# Editing a nanobody against a bacterial CXXX repeat peptide modification system protein

The target, CXXX repeat peptide modification system protein: MHSEKVGMVTQEEKNRVMSLHERILGLEELLVSYGRQANIQEEKDELYERLVTDIGATKLKLQNWWDDMYCKYHWKSLEGCNWHIDFQTNEIFLDKNTP

The starting nanobody, numbered sequentially along its chain: QVQLVESGGGLVQAGDSLRLSCAASGRLSSKASIGWFRQALGKEREFVAVIQLSNGKTYYTDSVKGRFTISRDNAKNTVYLQMNSLKPEDTAVYYCARRDLSINRPMGARSSYDYWGQGTQVTVSS

Modelled complex:
Amino acid sequence: MHSEKVGMVTQEEKNRVMSLHERILGLEELLVSYGRQANIQEEKDELYERLVTDIGATKLKLQNWWDDMYCKYHWKSLEGCNWHIDFQTNEIFLDKNTP
Amino acid sequence: QVQLVESGGGLVQAGDSLRLSCAASGRLSSKASIGWFRQALGKEREFVAVIQLSNGKTYYTDSVKGRFTISRDNAKNTVYLQMNSLKPEDTAVYYCARRDLSINRPMGARSSYDYWGQGTQVTVSS
Repeated sequence: MHSEKVGMVTQEEKNRVMSLHERILGLEELLVSYGRQANIQEEKDELYERLVTDIGATKLKLQNWWDDMYCKYHWKSLEGCNWHIDFQTNEIFLDKNTP
Repeated sequence: QVQLVESGGGLVQAGDSLRLSCAASGRLSSKASIGWFRQALGKEREFVAVIQLSNGKTYYTDSVKGRFTISRDNAKNTVYLQMNSLKPEDTAVYYCARRDLSINRPMGARSSYDYWGQGTQVTVSS
């Protein structure tokens, strides 16, 4: 795995994506905690459904953030390769994989 | 799971219009992005357009801007590609596809999409 720096975002843009990432982690922790209850087999449980829905909605906002930044900055992309952000430096990296 | 079915392809003359439909079934997230790709004979599948269903934003490859419009009908769980001022170079099999939420790749990359339709042929004669 090789990562190439391809851009940077502003502090405000980084704060937004970091907030979304933190929300996903928090919601996933709640989902794990919920799974320890005796009633974990109830797929239609209202709390379980709310957690799953909120996770999905937050992931959509995260993907939209990446699309918005890509359209704003036009940084490098490669077919089959992901990006990541360094939350401490605001740097954007392209993660190269060999097929 | 999710199934996507394209329709609306056909043989037309240059300058004509066509409207493609992508009907989704199964547990399709109503907020997932839906894109259109096309593959001409002997070429790789290429990005045409995408709509972000969560906010209605649309994006297009340069060669179709101003001529093609992607849209949705929320009531029918259907995404459309309106193709105006068709040219012979628009001849291709057109595929609709659903964006994979679990990966962080560009909207125009084939690998960003996890479900694909079977395709519909569009042929534009000069």

All structures and outcomes here were computed rather than measured.

## Mutant 1: N55Y, R99L, R110H

In the starting nanobody, Asn55 grazed target Asn64, Arg99 lay against target Gln63 and formed a salt bridge with Asp67, and Arg110 met target Glu79 through packing and a backbone hydrogen bond. Versus the template, meaning the best design so far, this mutant was predicted to be a far weaker binder. It had no reliable pose. Losing the salt bridge was a plausible cause, but the edits could not be separated.

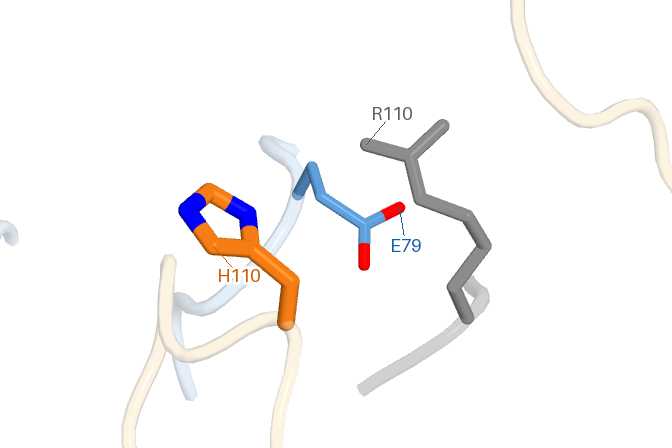
R110H beside target Glu79, laid onto the template's pose, with the old side chain gray, the new one orange and target residues blue. Only one of the repeated predictions is pictured each time, with dashes for its possible hydrogen bonds; the text goes by what most predictions agree on, which may be fewer bonds.

## Mutant 2: S111D

Ser111 in CDR3 hydrogen-bonded to target Glu79 and the backbone of Gly80. With aspartate there, predicted binding was essentially unchanged, and the template was kept. Asp111 retained a backbone bond to Glu79 and the bond to Gly80, which may have made the like charge beside Glu79 tolerable.

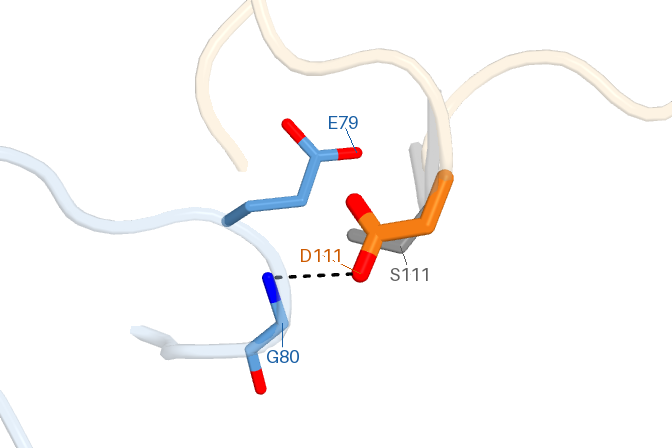
S111D with target Glu79 and Gly80.

## Mutant 3: M107K

Met107 in CDR3 rested against target Asp67 and Cys71. The calculation classed M107K as strongly affinity-lowering, and it was dropped. No dependable complex emerged. Lysine might seem a natural partner for Asp67, but this spot probably suited an uncharged side chain, since stripping water from a charge is costly.

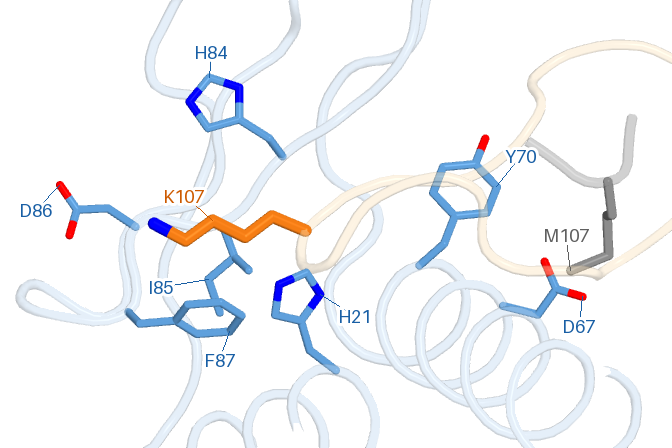
M107K laid onto the template's pose, with nearby target residues including Asp67 and Tyr70.

## Mutant 4: S54P, Y59N, S111N

In CDR2, Ser54 brushed target Asn64, while Tyr59 hydrogen-bonded to target Asp68 and leaned on Cys71. In CDR3, Ser111 bonded to target Glu79 and Gly80. Predicted affinity went sharply down, and the template stayed. Without a trustworthy pose, the cause remained open: proline could have strained CDR2, and either asparagine could have disturbed existing contacts.

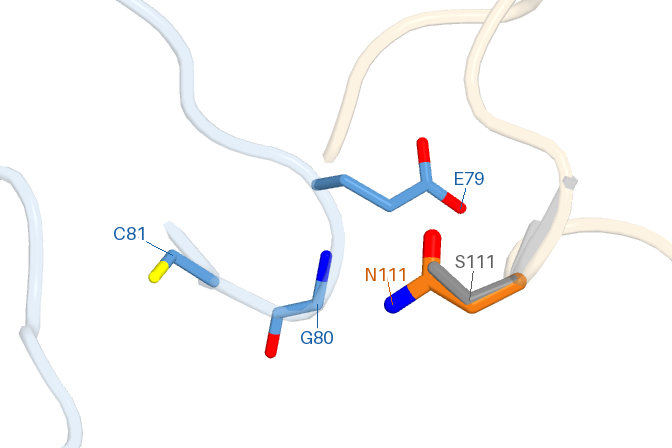
S111N with target Glu79, Gly80 and Cys81.

## Mutant 5: S102Q, M107L, A109T

All three edits lay in CDR3, where Ser102 had no consistent partner, Met107 touched target Asp67 and Cys71, and Ala109 only just reached target Glu79. Computationally, this mutant bound more favorably than the template and replaced it.

Thr109 now packed against Glu79, Leu107 kept the Asp67 contact, and Gln102 skimmed target Gln63. Elsewhere the nanobody gained packing, including Ile103 against target Lys59, and gave up some hydrogen bonds. A snugger fit may have explained the gain, though no single edit could be credited.

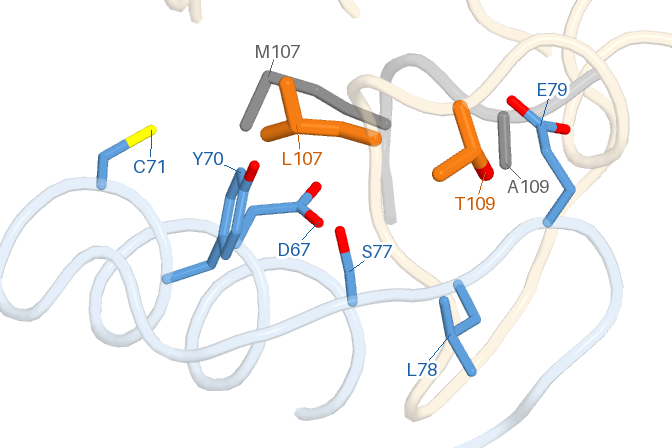
M107L and A109T with target Asp67, Tyr70, Cys71 and Ser77 to Glu79.

## Mutant 6: N55D, Q102S, I103L

Asn55 in CDR2 lightly touched target Asn64. In CDR3, Gln102 grazed target Gln63, and Ile103 sat against target Lys59 and Leu62. Versus the template, the mutant was expected to bind far more weakly, and it was discarded.

The contacts did not explain this. Asp55 still grazed Asn64, Ser102 made a backbone hydrogen bond to Gln63, and Leu103 kept both packing partners while adding a backbone bond to target Trp66.

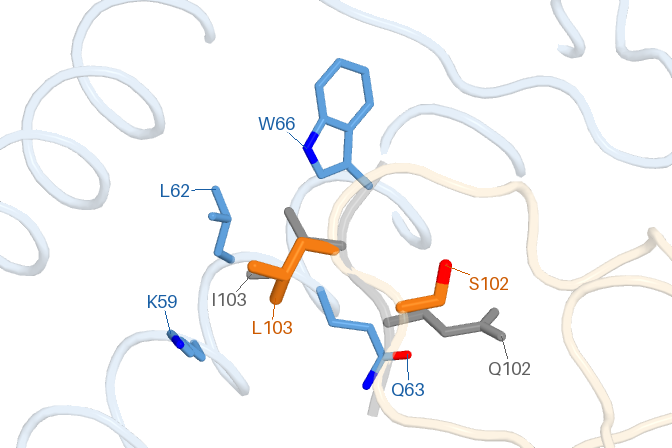
I103L and Q102S with target Lys59, Leu62, Gln63 and Trp66.

## Mutant 7: Q52R

Gln52 in CDR2 hydrogen-bonded to target Asn64. Relative to the template, modelled binding deteriorated with arginine, so glutamine stayed.

Arg52 bonded to target Gln63 and Asn64 and formed a salt bridge with Asp67, so the contacts alone would have suggested a gain. One possible cost was crowding positive charge near the nanobody's Arg99, which already paired with that aspartate.

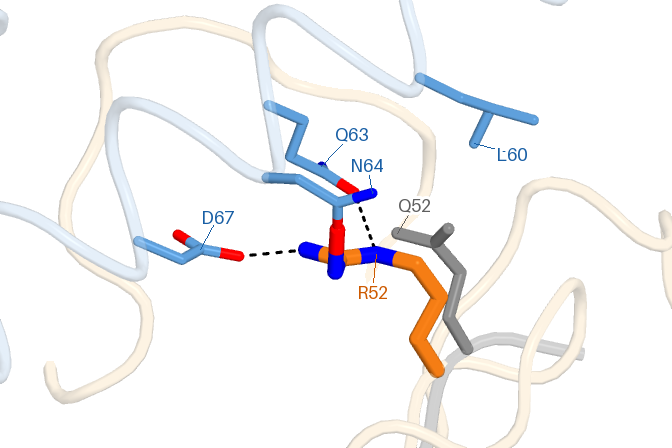
Q52R with target Leu60, Gln63, Asn64 and Asp67.

## Mutant 8: S54L, Y59N, L107Y

Ser54 in CDR2 barely reached target Leu60. Tyr59, also in CDR2, covered target Asp67, Asp68 and Cys71 and hydrogen-bonded to Asp68 and the Asn64 backbone. Leu107 in CDR3 touched Asp67. The prediction classed this combination as affinity-preserving, and it was not adopted.

Asn59 kept only a faint contact with Cys71, whereas Leu54 settled onto Leu60 and Tyr107 spanned Asp67 and Cys71. The added packing may have offset what was lost at position 59.

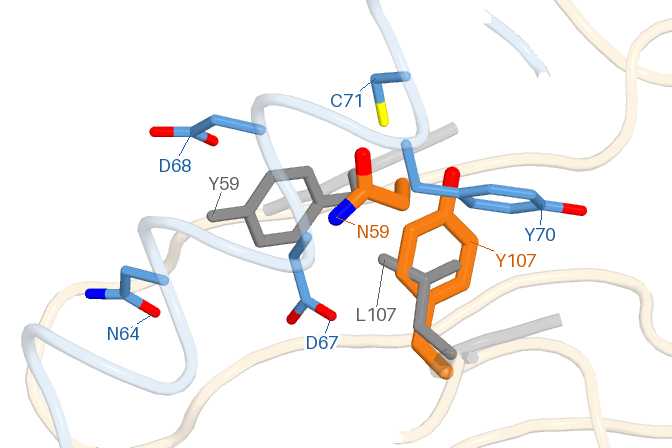
Y59N and L107Y with target Asn64, Asp67, Asp68, Tyr70 and Cys71.

## Mutant 9: Y59T

This edit changed only the nanobody's Tyr59, which lay along the target helix from Asn64 to Cys71. Predicted affinity went down, and tyrosine was retained. Thr59 still touched Cys71 but lost the hydrogen bonds and the packing against target Asp67 and Asp68. Threonine also has a hydroxyl, but apparently lacked the reach and broad surface that the ring supplied.

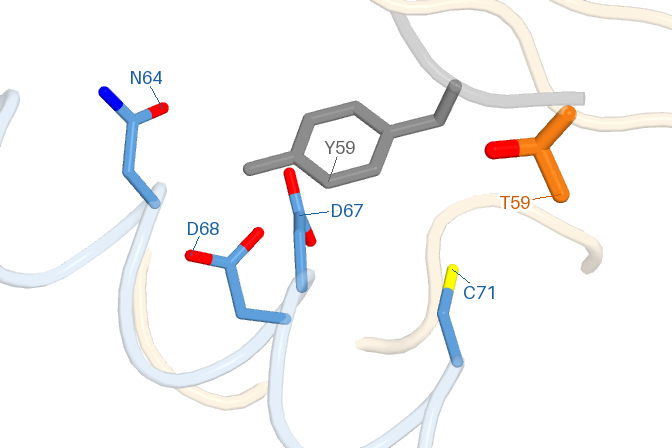
Y59T with target Asn64, Asp67, Asp68 and Cys71.

## Mutant 10: I103M

Ile103 in CDR3 nestled against target Lys59 and Leu62. Computationally, the methionine mutant bound less favorably than the template and was set aside. Met103 touched the same residues, so its contacts offered no clear explanation. Isoleucine's branch near the backbone may have steadied the loop, an idea consistent with mutant 6, although leucine was not tested alone.

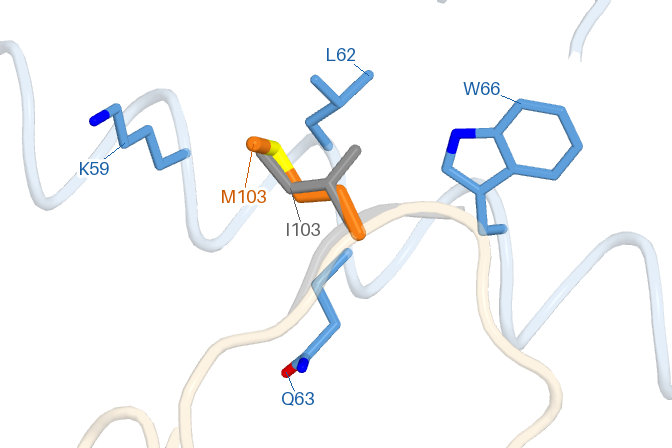
I103M with target Lys59, Leu62, Gln63 and Trp66.

## Mutant 11: R99G

Arg99 in CDR3 ran alongside target Gln63 and paired with the charge of Asp67. Versus the template, R99G was predicted to be a much weaker binder, and arginine stayed. The mutant could not be placed reliably on the target. Glycine left no side chain for packing or a salt bridge, and may also have loosened the base of the loop.

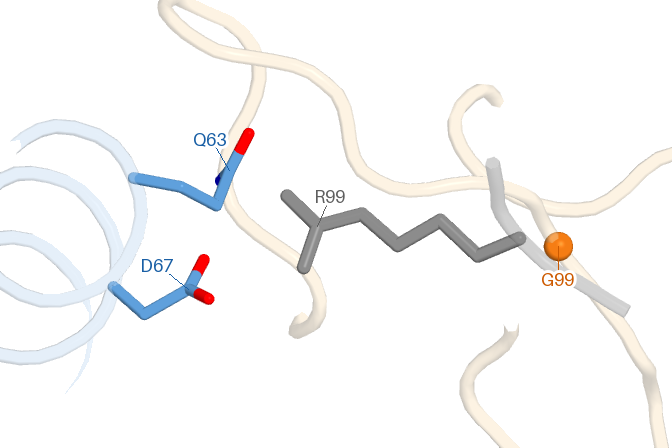
R99G with target Gln63 and Asp67.

## Mutant 12: N104I

Asn104 in CDR3 lay against target Trp66 and Trp83, and both its backbone and side chain hydrogen-bonded to the Trp83 backbone. With isoleucine, computed binding deteriorated severely, and the template was kept.

No convincing pose remained. The tryptophans might have seemed to invite a hydrophobic residue, but the real requirement was probably a polar group to pair with the edge of the target strand.

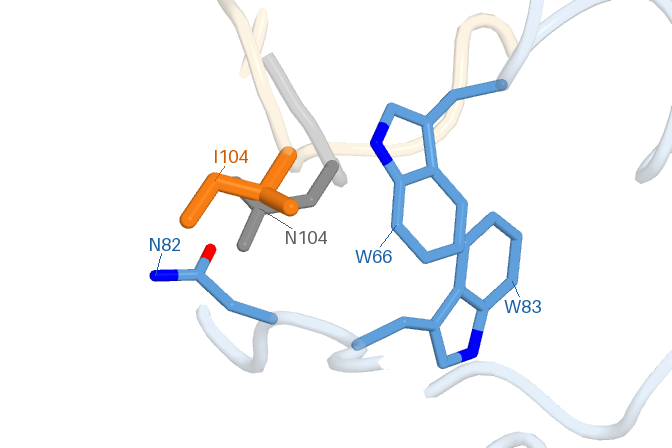
N104I with target Trp66, Asn82 and Trp83.

## Mutant 13: R99Y

Here tyrosine replaced the nanobody's Arg99, the partner of target Gln63 and Asp67. The calculation marked the edit as strongly affinity-lowering, and it was rejected. Again the pose was uncertain. Since a large aromatic residue fared poorly, as glycine had, the likeliest missing ingredient was a positive charge reaching Asp67. The leucine in mutant 1 fitted that reading too.

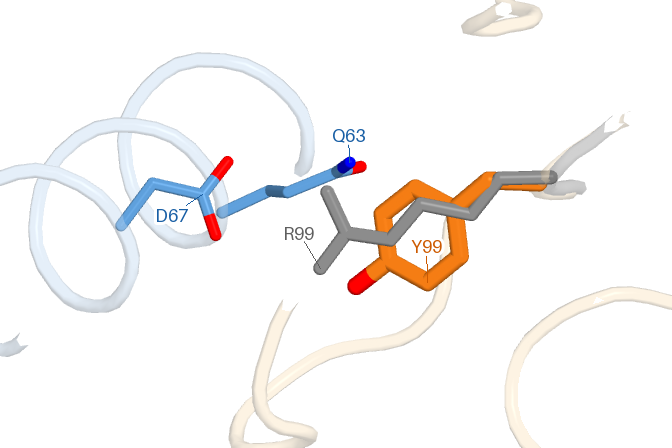
R99Y with target Gln63 and Asp67.

## Mutant 14: K31Y

Lys31 in CDR1 rested on target Gly56. With tyrosine, predicted affinity went up, and this mutant became the template. Tyr31 covered target Gly56 and Leu60 and hydrogen-bonded to the backbone of Ala57. Glycine leaves a shallow hollow on a helix, and a flat ring probably filled it better than flexible lysine did.

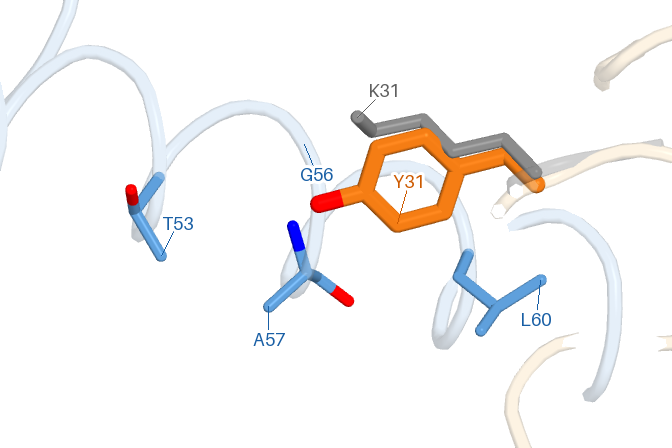
K31Y with target Thr53, Gly56, Ala57 and Leu60.

## Mutant 15: G108D

Gly108 in CDR3 made no lasting contact with the target. Computationally, the nanobody carrying G108D bound more favorably than the template and took its place.

Asp108 hydrogen-bonded to target Tyr70 and packed against it, and the nanobody's Pro106 now met the same residue. Engaging Tyr70 seemed to outweigh the loss of the bond from nanobody Tyr59 to the target's Asn64 backbone.

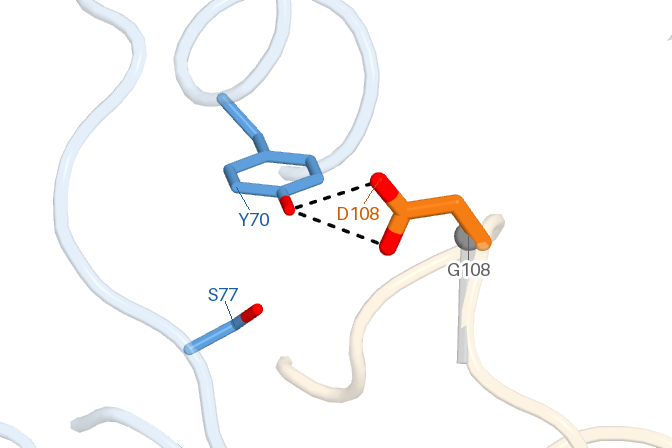
G108D with target Tyr70 and Ser77.

## Mutant 16: D108N

The nanobody's Asp108 held target Tyr70 through packing and a hydrogen bond, and this edit removed its charge with little change in shape. Versus the template, D108N was predicted to be the weaker binder, so aspartate stayed.

Asn108 kept both Tyr70 interactions and added a bond to target Ser77, and nanobody Arg110 gained a salt bridge to target Glu79. However, nanobody Pro106 lost its packing against Tyr70, as did Arg105 against target Gly80 and Asn82. The carboxylate may have made a stronger hydrogen bond or seated the loop better.

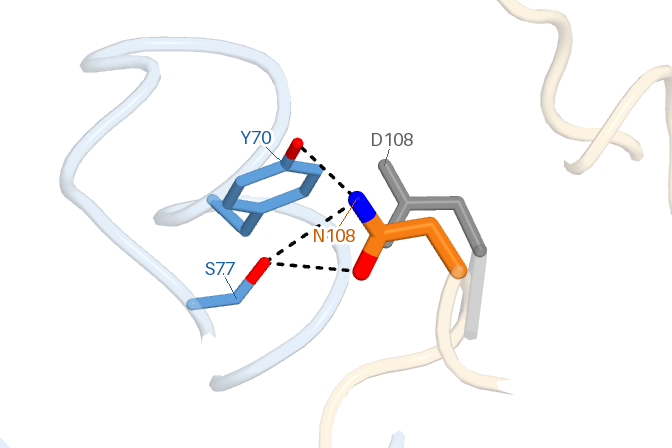
D108N with target Tyr70 and Ser77.

## What this target wants from a binder

The best design was mutant 15, which carried K31Y, S102Q, M107L, G108D and A109T. It was predicted to bind far better than the starting nanobody, with a confidently modelled interface.

Its sequence: QVQLVESGGGLVQAGDSLRLSCAASGRLSSYASIGWFRQALGKEREFVAVIQLSNGKTYYTDSVKGRFTISRDNAKNTVYLQMNSLKPEDTAVYYCARRDLQINRPLDTRSSYDYWGQGTQVTVSS

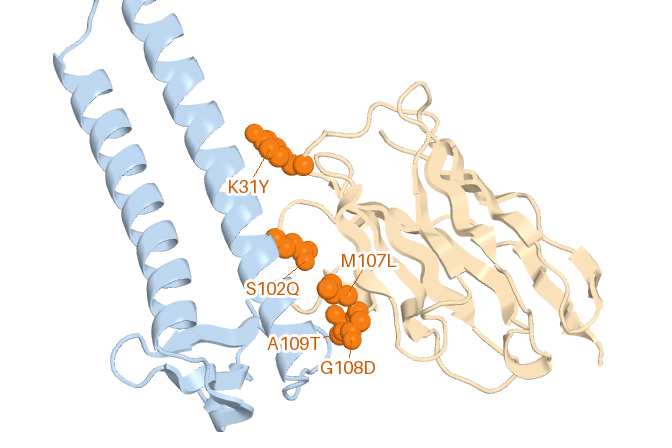
The final complex, with the target pale blue, the nanobody pale orange and the side chains that differ from the start as orange spheres.

The predictions favored a CDR3 spanning the target's helical face and its neighboring loop and strand. The clearest anchors were nanobody Arg99, supplying a positive charge to target Asp67, and Asn104, supplying an amide to the backbone of target Trp83. Nanobody residues 109 to 111 held the target loop at Glu79 and Gly80, largely through hydrogen bonds involving backbone atoms.

Around these anchors, the predictions favored tyrosine at position 31 over target Gly56 and Leu60, tyrosine at 59 along target Asp67, Asp68 and Cys71, and isoleucine at 103 against target Lys59 and Leu62. They also favored a sizeable uncharged residue at 107 and aspartate at 108 facing target Tyr70.

They disfavored replacing either anchor, adding positive charge at 52 or 107, and shortening Tyr59 without compensation. Even conservative edits at 103 and 108 lowered predicted binding, and extra contacts alone were no assurance of a better design.